# A nanobody against a molybdopterin synthase sulfur carrier subunit

A phenylalanine is the lone aromatic residue at this site on the molybdopterin synthase sulfur carrier subunit from Mycenaceae. It sits among aliphatic side chains on a set of strands, with an acidic loop at the edge. All structures and binding outcomes here are computed, and none has been measured.

Target sequence: MDVQDKVEINVLYFAAASTATGLSQETISVPLNLPLSRLGNILVARHPKATDLSKILDGSQWSVDEEMVDEPETVELKGGEEVAIICPVSGG

Starting nanobody: EVQLVESGGGLVQPGGSLRLSCAASGFIFNHARMSWVRQAPGKGLEWVATIKGKGGTTDYVDSVKGRFTISRDNAKKSLYLQMNSLRAEDTAVYYCAKTHPLLELLYYRGQGTLVTVSS

Folding the sequences together gives this model.
């Protein structure tokens, strides 16, 4: 039996993502060292009624602890982070 | 659900001091950006002070700089506002708020605590 190290993060939803999930934020448990690039699939799985969420996330950028993340695959979640889903507003 | 409960308001004379507290629950407090905002009678909401979750950097509206100090205790999931040298124009309902610098269209706040500065 494996003991999985889990950590908690805050996820913040804005604009289309908030509308799709019905939430402004949630605290979720994720595996320690989860690459940020894989968080989207976890969020989609958690919100099956948010049928547009996957497309919204594809068009969105990520922020961790108030800093924009250019390459989500290079960031691993260690616990305690505030992760925001940020939609481009124009020309983007 | 995010819950923010302010306390510590009251009646104080000009030049006096008061310390406001805010108890937070429903989110991971340590990395959350927290702010105090206030609403004076007949006026809109005014931002007062902010403290970042990471690094603890603070910022203040000019009218309170040098008199007010925002602080936090992450172990107690609590936010504080130390208010010194109070003036009549500081009279307001003070709200604890959870904010984000990139997406400030939506934020959470409590019910507020009344501070009255009067002779």
């Amino acid at each position: 039996m494996d003991v999985q190290d889990k950590v908690e993060i805050n996820v913040l939803y804005f604009a289309a993502a908030s509308t799709a999930t019905g939430l402004s934020q949630e605290t979720i448990s994720v595996p320690l060292n989860l690459p940020l690039s894989r968080l989207g699939n976890i969020l989609v799985a958690r919100h099956p009624k948010a049928t547009d969420l996957s497309k919204i996330l594809d068009g969105s950028q990520w922020s961790v602890d108030e800093e924009m993340v250019d390459e989500p695959e290079t960031v691993e979640l260690k616990g305690g982070e505030e992760v925001a889903i940020i939609c481009p507003v124009s020309g983007g | 659900e995010v819950q923010l409960v302010e306390s510590g308001g009251g009646l104080v004379q000009p030049g006096g001091s008061l310390r406001l507290s805010c108890a937070a629950s429903g989110f991971i407090f340590n990395h959350a950006r927290m702010s105090w905002v206030r609403q004076a009678p007949g006026k809109g909401l005014e931002w007062v002070a902010t403290i970042k979750g990471k690094g603890g950097t603070t910022d203040y509206v000019d009218s309170v700089k040098g008199r007010f100090t925002i602080s936090r205790d992450n172990a107690k999931k609590s936010l504080y506002l130390q208010m010194n040298s109070l003036r009549a124009e500081d009279t307001a309902v003070y709200y604890c708020a959870k904010t984000h610098p990139l997406l400030e269209l939506l934020y959470y706040r409590g019910q507020g605590t009344l501070v009255t500065v009067s002779s």

Numbering runs sequentially along each chain and follows no antibody scheme. At the outset, Ile28 in the binder's CDR1 lies along target Glu8, Ile9 and Asn10, while binder His31 and Lys54 converge on target Asp65. CDR3 covers the target's Leu12, Phe14 and Ile86. Each candidate is built on the running best and compared with it.

## The CDR loops and the acidic edge

If p.Gly26Ala/p.Lys54Pro/p.Leu103Tyr/p.Tyr108Arg is applied to the binder, binding is predicted to go down. Proline cannot keep Lys54's salt bridge to target Asp65, and the residues meeting target Phe14 (Leu103) and Ser24 (Tyr108) change too. No reliable pose emerges, and I cannot single out one mutation.

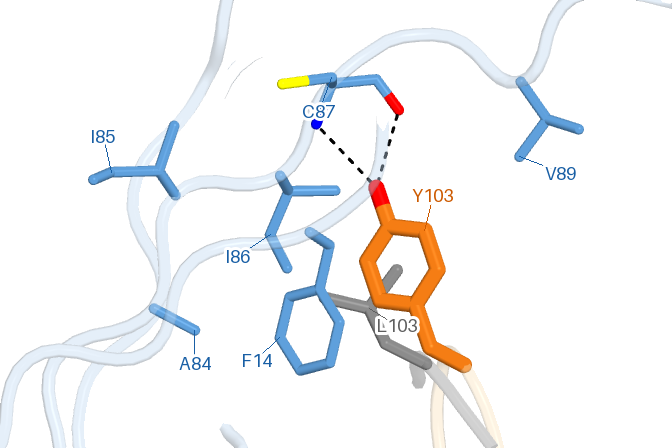
Binder p.Leu103Tyr near target Phe14 and Ile86, with the old side chain gray, the new one orange and target residues blue. Dashes in these pictures mark polar contacts in a single prediction; the text goes by what most predictions agree on, which may be fewer bonds.

If p.His31Asn/p.Pro101His/p.Leu103Trp/p.Tyr108Lys is introduced, binding is expected to weaken. His31 normally hydrogen-bonds to target Asp65 and the Gly80 backbone, and a smaller asparagine may not reach both. The placement is uncertain, however, and the CDR3 mutations could matter as much.

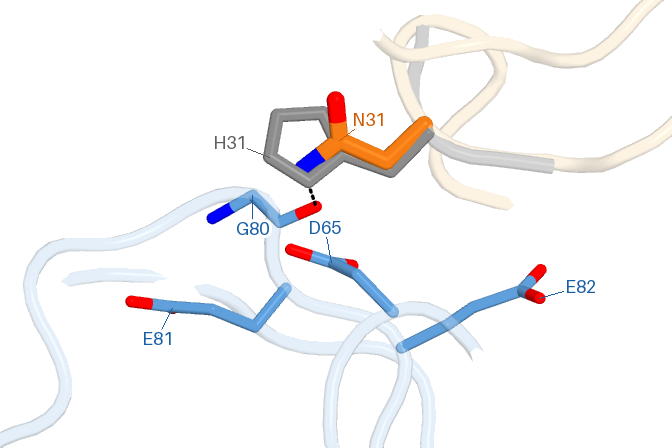
Binder p.His31Asn near target Asp65, Gly80 and Glu81.

If p.Arg33Leu/p.Lys98Gly were made, modeled binding would probably be compromised. Arg33 rests against target Glu66, while Lys98 pairs with target Glu82 and hydrogen-bonds to Gln25. The candidate docks unconvincingly, plausibly because it gives up positive charges facing an acidic surface.

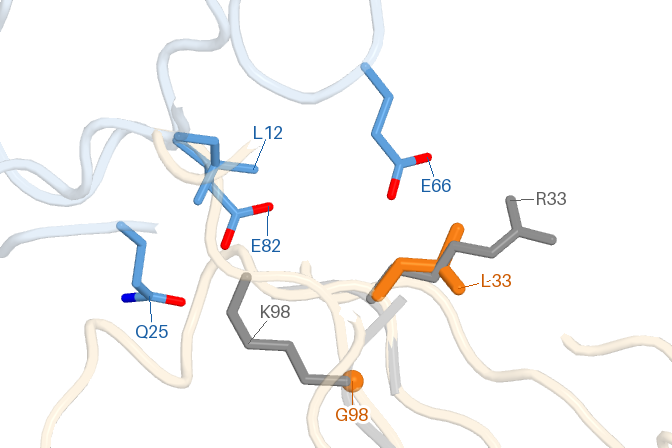
Binder p.Arg33Leu/p.Lys98Gly laid onto the earlier pose, with target Gln25, Glu66 and Glu82.

Mutant p.Lys54Asn/p.His100Arg has diminished predicted binding. It neutralizes the lysine partnering target Asp65 and puts a charge where histidine touches target Leu12. Either could hurt, though there is no dependable structure to check.

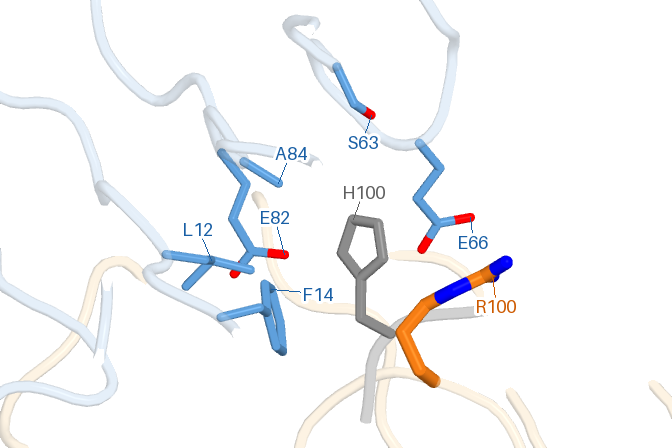
Binder p.His100Arg laid onto the earlier pose, with target Leu12, Phe14 and Ala84.

With p.Ala32Arg/p.Arg33Tyr applied, computed binding goes down. Ala32 only grazes target Glu82, so arginine there might seem attractive, but it may lack room, and tyrosine removes the charge beside target Glu66. The new geometry is unresolved, and the starting design remains the running best.

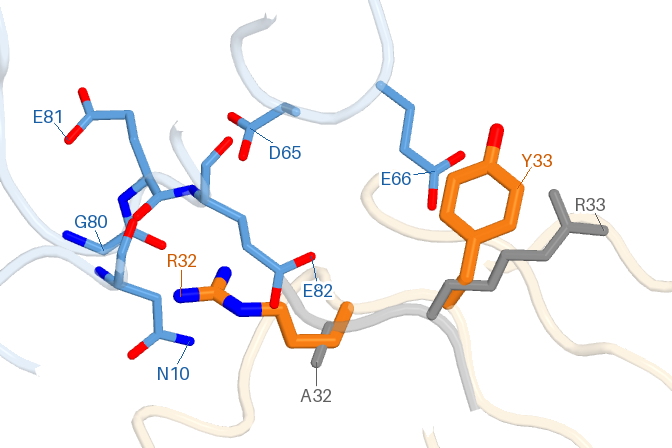
Binder p.Ala32Arg/p.Arg33Tyr laid onto the earlier pose, with target Asp65, Glu66 and Glu82.

## CDR3 and the hydrophobic face

If p.His100Phe/p.Leu102Phe is introduced, binding is predicted to improve. Where His100 meets only target Leu12, Phe100 also reaches Phe14, Ala84 and Ile86, a nonpolar patch that should suit a ring with no polar atoms to satisfy. Phe102 leaves target Ile86 and spreads over Ser63, Glu66, Glu67 and Met68. Binder Lys52 and Leu105 join the interface, although Lys98 loses its hydrogen bond to target Gln25. The mutations share the credit, and both carry forward.

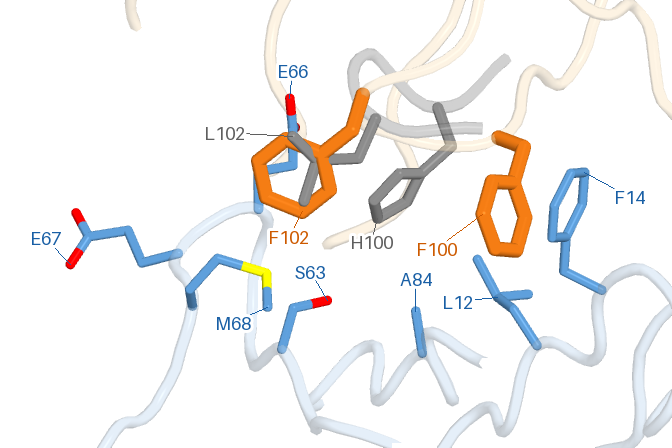
Binder p.His100Phe/p.Leu102Phe with target Leu12, Phe14, Glu66 and Met68.

If p.Pro101Phe/p.Phe102Leu/p.Glu104Gly were made, predicted binding would probably be about the same. Phe101 makes a backbone hydrogen bond to target Glu66, and binder Tyr107 reaches target Phe14. Against that, Leu102 keeps only target Glu66 and Met68, and binder Lys54 lets go of Asp65. Position 104 has no steady contact either way. Gains and losses appear to cancel, and the running best stands.

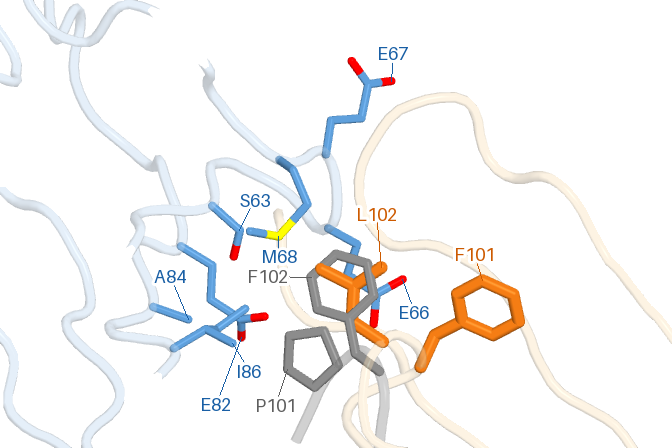
Binder p.Pro101Phe/p.Phe102Leu with target Ser63, Glu66 and Met68.

Mutant p.Thr57Ala/p.Phe102Pro shows diminished binding in the model. Proline retains only target Glu66 from the surface Phe102 covers, and position 57 stays out of contact. Binder Pro101 loses target Leu12, and the Lys54 salt bridge opens. In this setting, the losses seem to outweigh new hydrogen bonds from binder Tyr107 and Tyr108 to target Ser24.

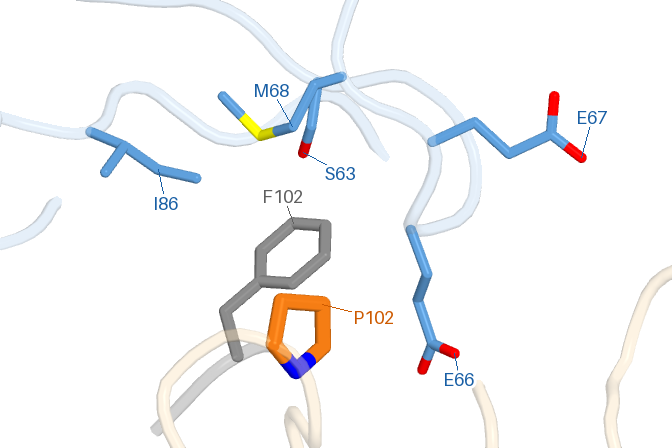
Binder p.Phe102Pro with target Ser63, Glu66, Glu67 and Met68.

If p.Thr57Ala/p.Phe102Pro/p.Leu105Ile is applied, binding is expected to go down. Ile105 leans on target Phe14 just as leucine does, and the previous candidate's losses recur. Moving the side chain's branch point evidently does not make up for them.

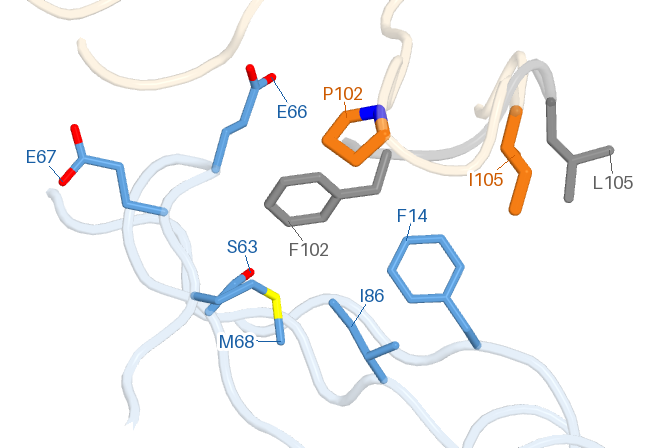
Binder p.Phe102Pro/p.Leu105Ile with target Phe14, Glu66 and Met68.

## The loops around target Asp65 and Glu66

Introduce p.Gly26Asn/p.Ile28Tyr/p.Arg33Lys, and predicted binding weakens sharply. Ile28 fits between the target's Glu8 to Asn10 stretch, Thr27 and Gly80, where tyrosine may be too bulky. Lysine may also fail to reproduce the salt bridge that Arg33 now makes with target Glu66. Without a credible pose, both remain guesses.

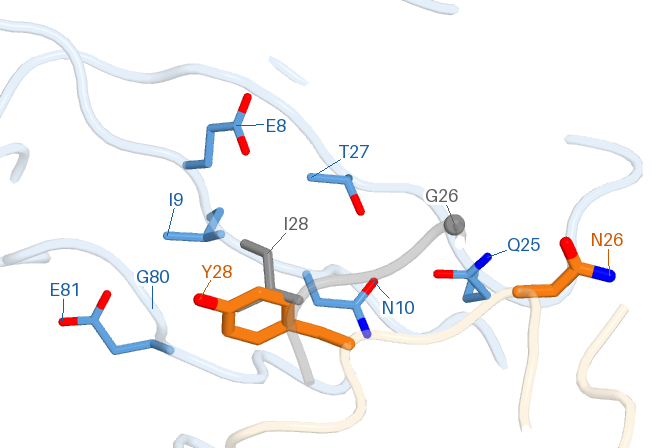
Binder p.Gly26Asn/p.Ile28Tyr with target Glu8, Asn10, Gln25 and Thr27.

If p.Lys54Gly/p.Phe102Pro were made, computed binding would probably be badly compromised. Glycine removes the side chain that engages target Asp65, while proline removes the ring lying against target Met68. The binder finds no settled placement, perhaps because both are lost with nothing offered in return.

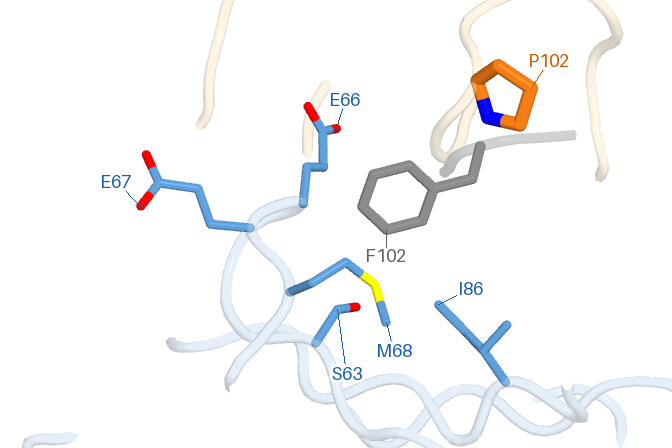
Binder p.Phe102Pro beside target Glu66, Met68 and Ile86.

Mutant p.Pro101His/p.Phe102Pro/p.Leu105Ile/p.Tyr107Leu has enhanced predicted binding. His101 makes a backbone hydrogen bond to target Glu66, which binder Phe100 and Pro102 also touch. Leu107 gives up tyrosine's contacts with target Tyr13 and Ser24 to join Ile105 against Phe14. Binder Tyr108 hydrogen-bonds to Ser24, although the Lys54 salt bridge is lost.

Replacing Pro101 frees a backbone NH, which may be why both histidine and phenylalanine can bond there. Pro102 and Ile105 also appear in poorer candidates, as does His101, so I read this as a loop that works in combination. All four mutations carry forward.

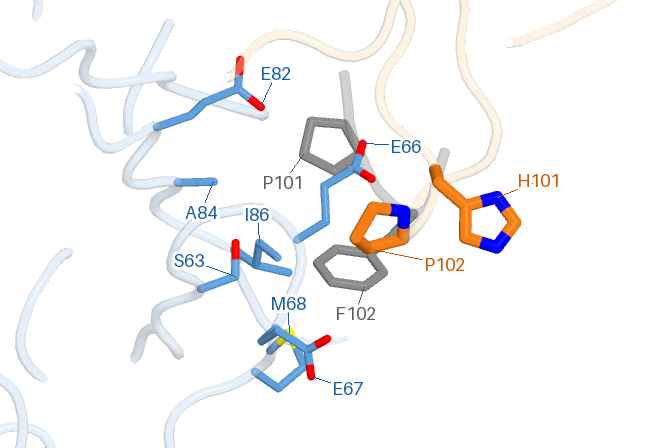
Binder p.Pro101His/p.Phe102Pro with target Ser63, Glu66 and Met68.

If p.Gly26Ile/p.Phe27Leu/p.Phe100Arg is applied, binding is predicted to go down steeply. As before, a candidate with Arg100 cannot be placed reliably, consistent with a cost for burying charge against target Leu12 and its neighbors. CDR1 may contribute too: Phe27 only skims the target, but Gly26 now makes a backbone hydrogen bond to target Gln25 that isoleucine could disturb.

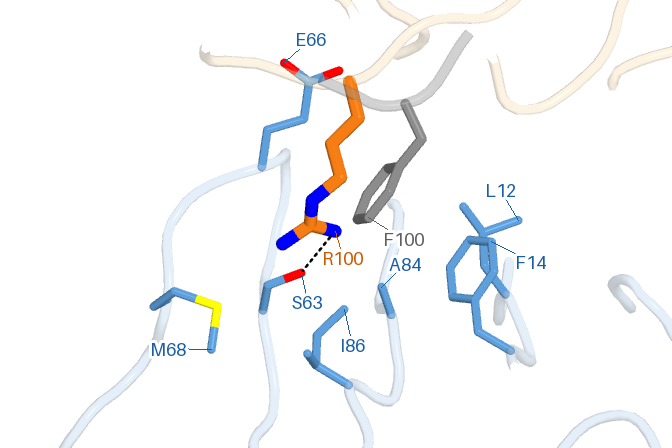
Binder p.Phe100Arg with target Leu12, Phe14, Ala84 and Ile86.

If p.Gly55Asp/p.Gly56Asn/p.Leu106Ile is introduced, modeled binding improves. None of these positions steadily touches the target before or after, so direct contacts do not explain the result. Binder Lys54 does recover its salt bridge to target Asp65, possibly because replacing the adjacent glycines steadies CDR2. This becomes the running best.

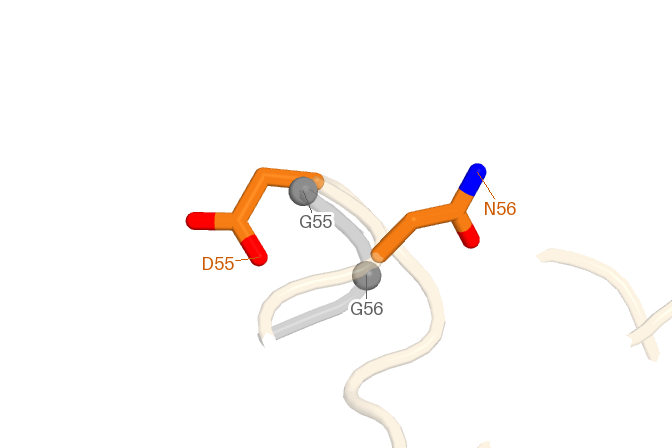
Binder p.Gly55Asp/p.Gly56Asn, with no target residue close enough to draw.

## CDR1 between target Asn10 and Gly80

If p.Phe27Tyr/p.Ile28Glu/p.Lys98Pro/p.Leu103Met were made, predicted binding would probably be severely compromised. Glu28 would bring a negative charge next to target Glu8, and Pro98 removes the salt bridge to target Glu82 while constraining the base of CDR3. Both are reasonable suspects, but the complex is too uncertain to show what happens.

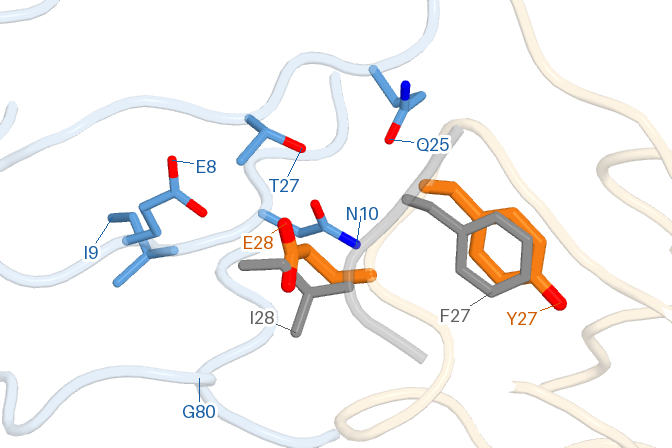
Binder p.Phe27Tyr/p.Ile28Glu laid onto the earlier pose, with target Glu8, Asn10 and Thr27.

Mutant p.Phe27Gly/p.His31Tyr has greatly diminished computed binding. Tyr31 touches only target Gly80 and keeps none of histidine's hydrogen bonds. Binder Val2 loses its contact with target Gln25, Gly26 loses its hydrogen bond there, and Ile28 slips off target Glu8. Although Phe27 hardly meets the target, its ring may support the shape of CDR1.

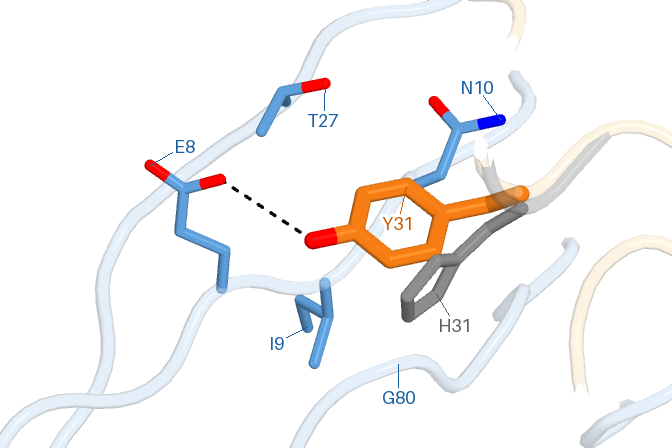
Binder p.His31Tyr, with the old binder laid onto the new pose, near target Asn10 and Gly80.

With p.His31Lys/p.Lys98Tyr applied, binding is expected to go down a long way. Lys31 looks complementary to target Asp65 but may not reproduce histidine's hydrogen-bond geometry, and Tyr98 cannot form a salt bridge with target Glu82. The model offers no trustworthy arrangement to test either idea.

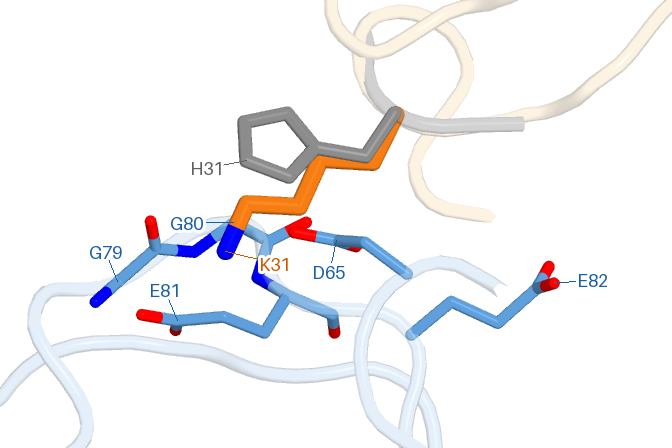
Binder p.His31Lys laid onto the earlier pose, with target Asp65, Gly80 and Glu82.

If p.Ile28Thr/p.His31Tyr is introduced, predicted binding weakens greatly. Threonine keeps isoleucine's branching but offers less nonpolar surface to the target strand, and tyrosine is probably too long for histidine's place between target Asp65 and Gly80. The pose is again indeterminate, and the running best is unchanged.

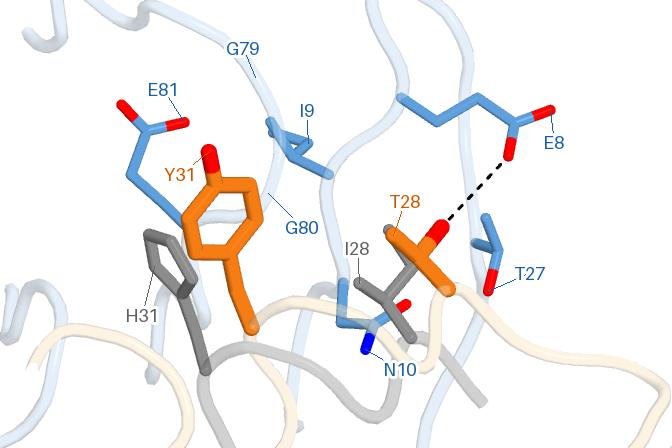
Binder p.Ile28Thr/p.His31Tyr with target Ile9, Asn10, Gly80 and Glu81.

## The whole interface

The overall best carries p.Gly55Asp/p.Gly56Asn/p.His100Phe/p.Pro101His/p.Leu102Pro/p.Leu105Ile/p.Leu106Ile/p.Tyr107Leu. It is predicted to bind far better than the starting design, with a confidently modeled interface.

Final nanobody: EVQLVESGGGLVQPGGSLRLSCAASGFIFNHARMSWVRQAPGKGLEWVATIKGKDNTTDYVDSVKGRFTISRDNAKKSLYLQMNSLRAEDTAVYYCAKTFHPLEIILYRGQGTLVTVSS

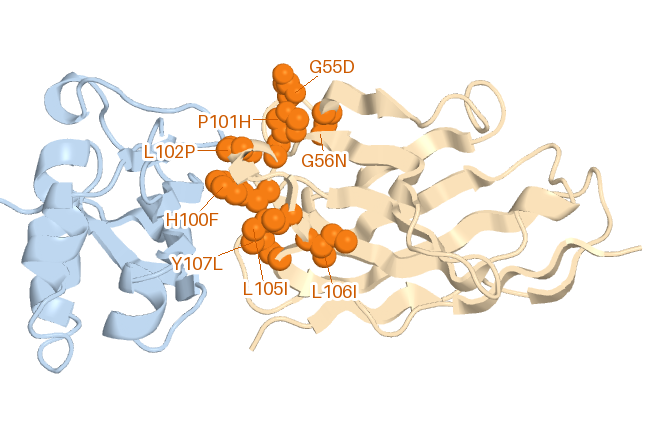
The final complex, with the target pale blue, the binder pale orange and side chains that differ from the start as orange spheres.

The predictions favor a hydrophobic CDR3, with Phe100 over target Leu12, Phe14, Ala84 and Ile86, and aliphatic residues at binder positions 103, 105 and 107 around Phe14. They favor a backbone hydrogen bond from position 101 to target Glu66 as part of that remodeled loop, the only setting in which Pro102 comes out ahead.

Around this core, they favor positive partners for the target's acids: binder Arg33 for Glu66, Lys54 for Asp65 and Lys98 for Glu82. CDR1 does best as it starts, with a small Gly26, an aromatic Phe27, a nonpolar Ile28 along the strand and His31 linking target Asp65 and Gly80. Because mutations always come in groups here, the warnings are inferences: avoid arginine at binder position 100, bulky or polar replacements for Ile28, substitutions of His31, and loss of the basic side chains facing the acidic edge.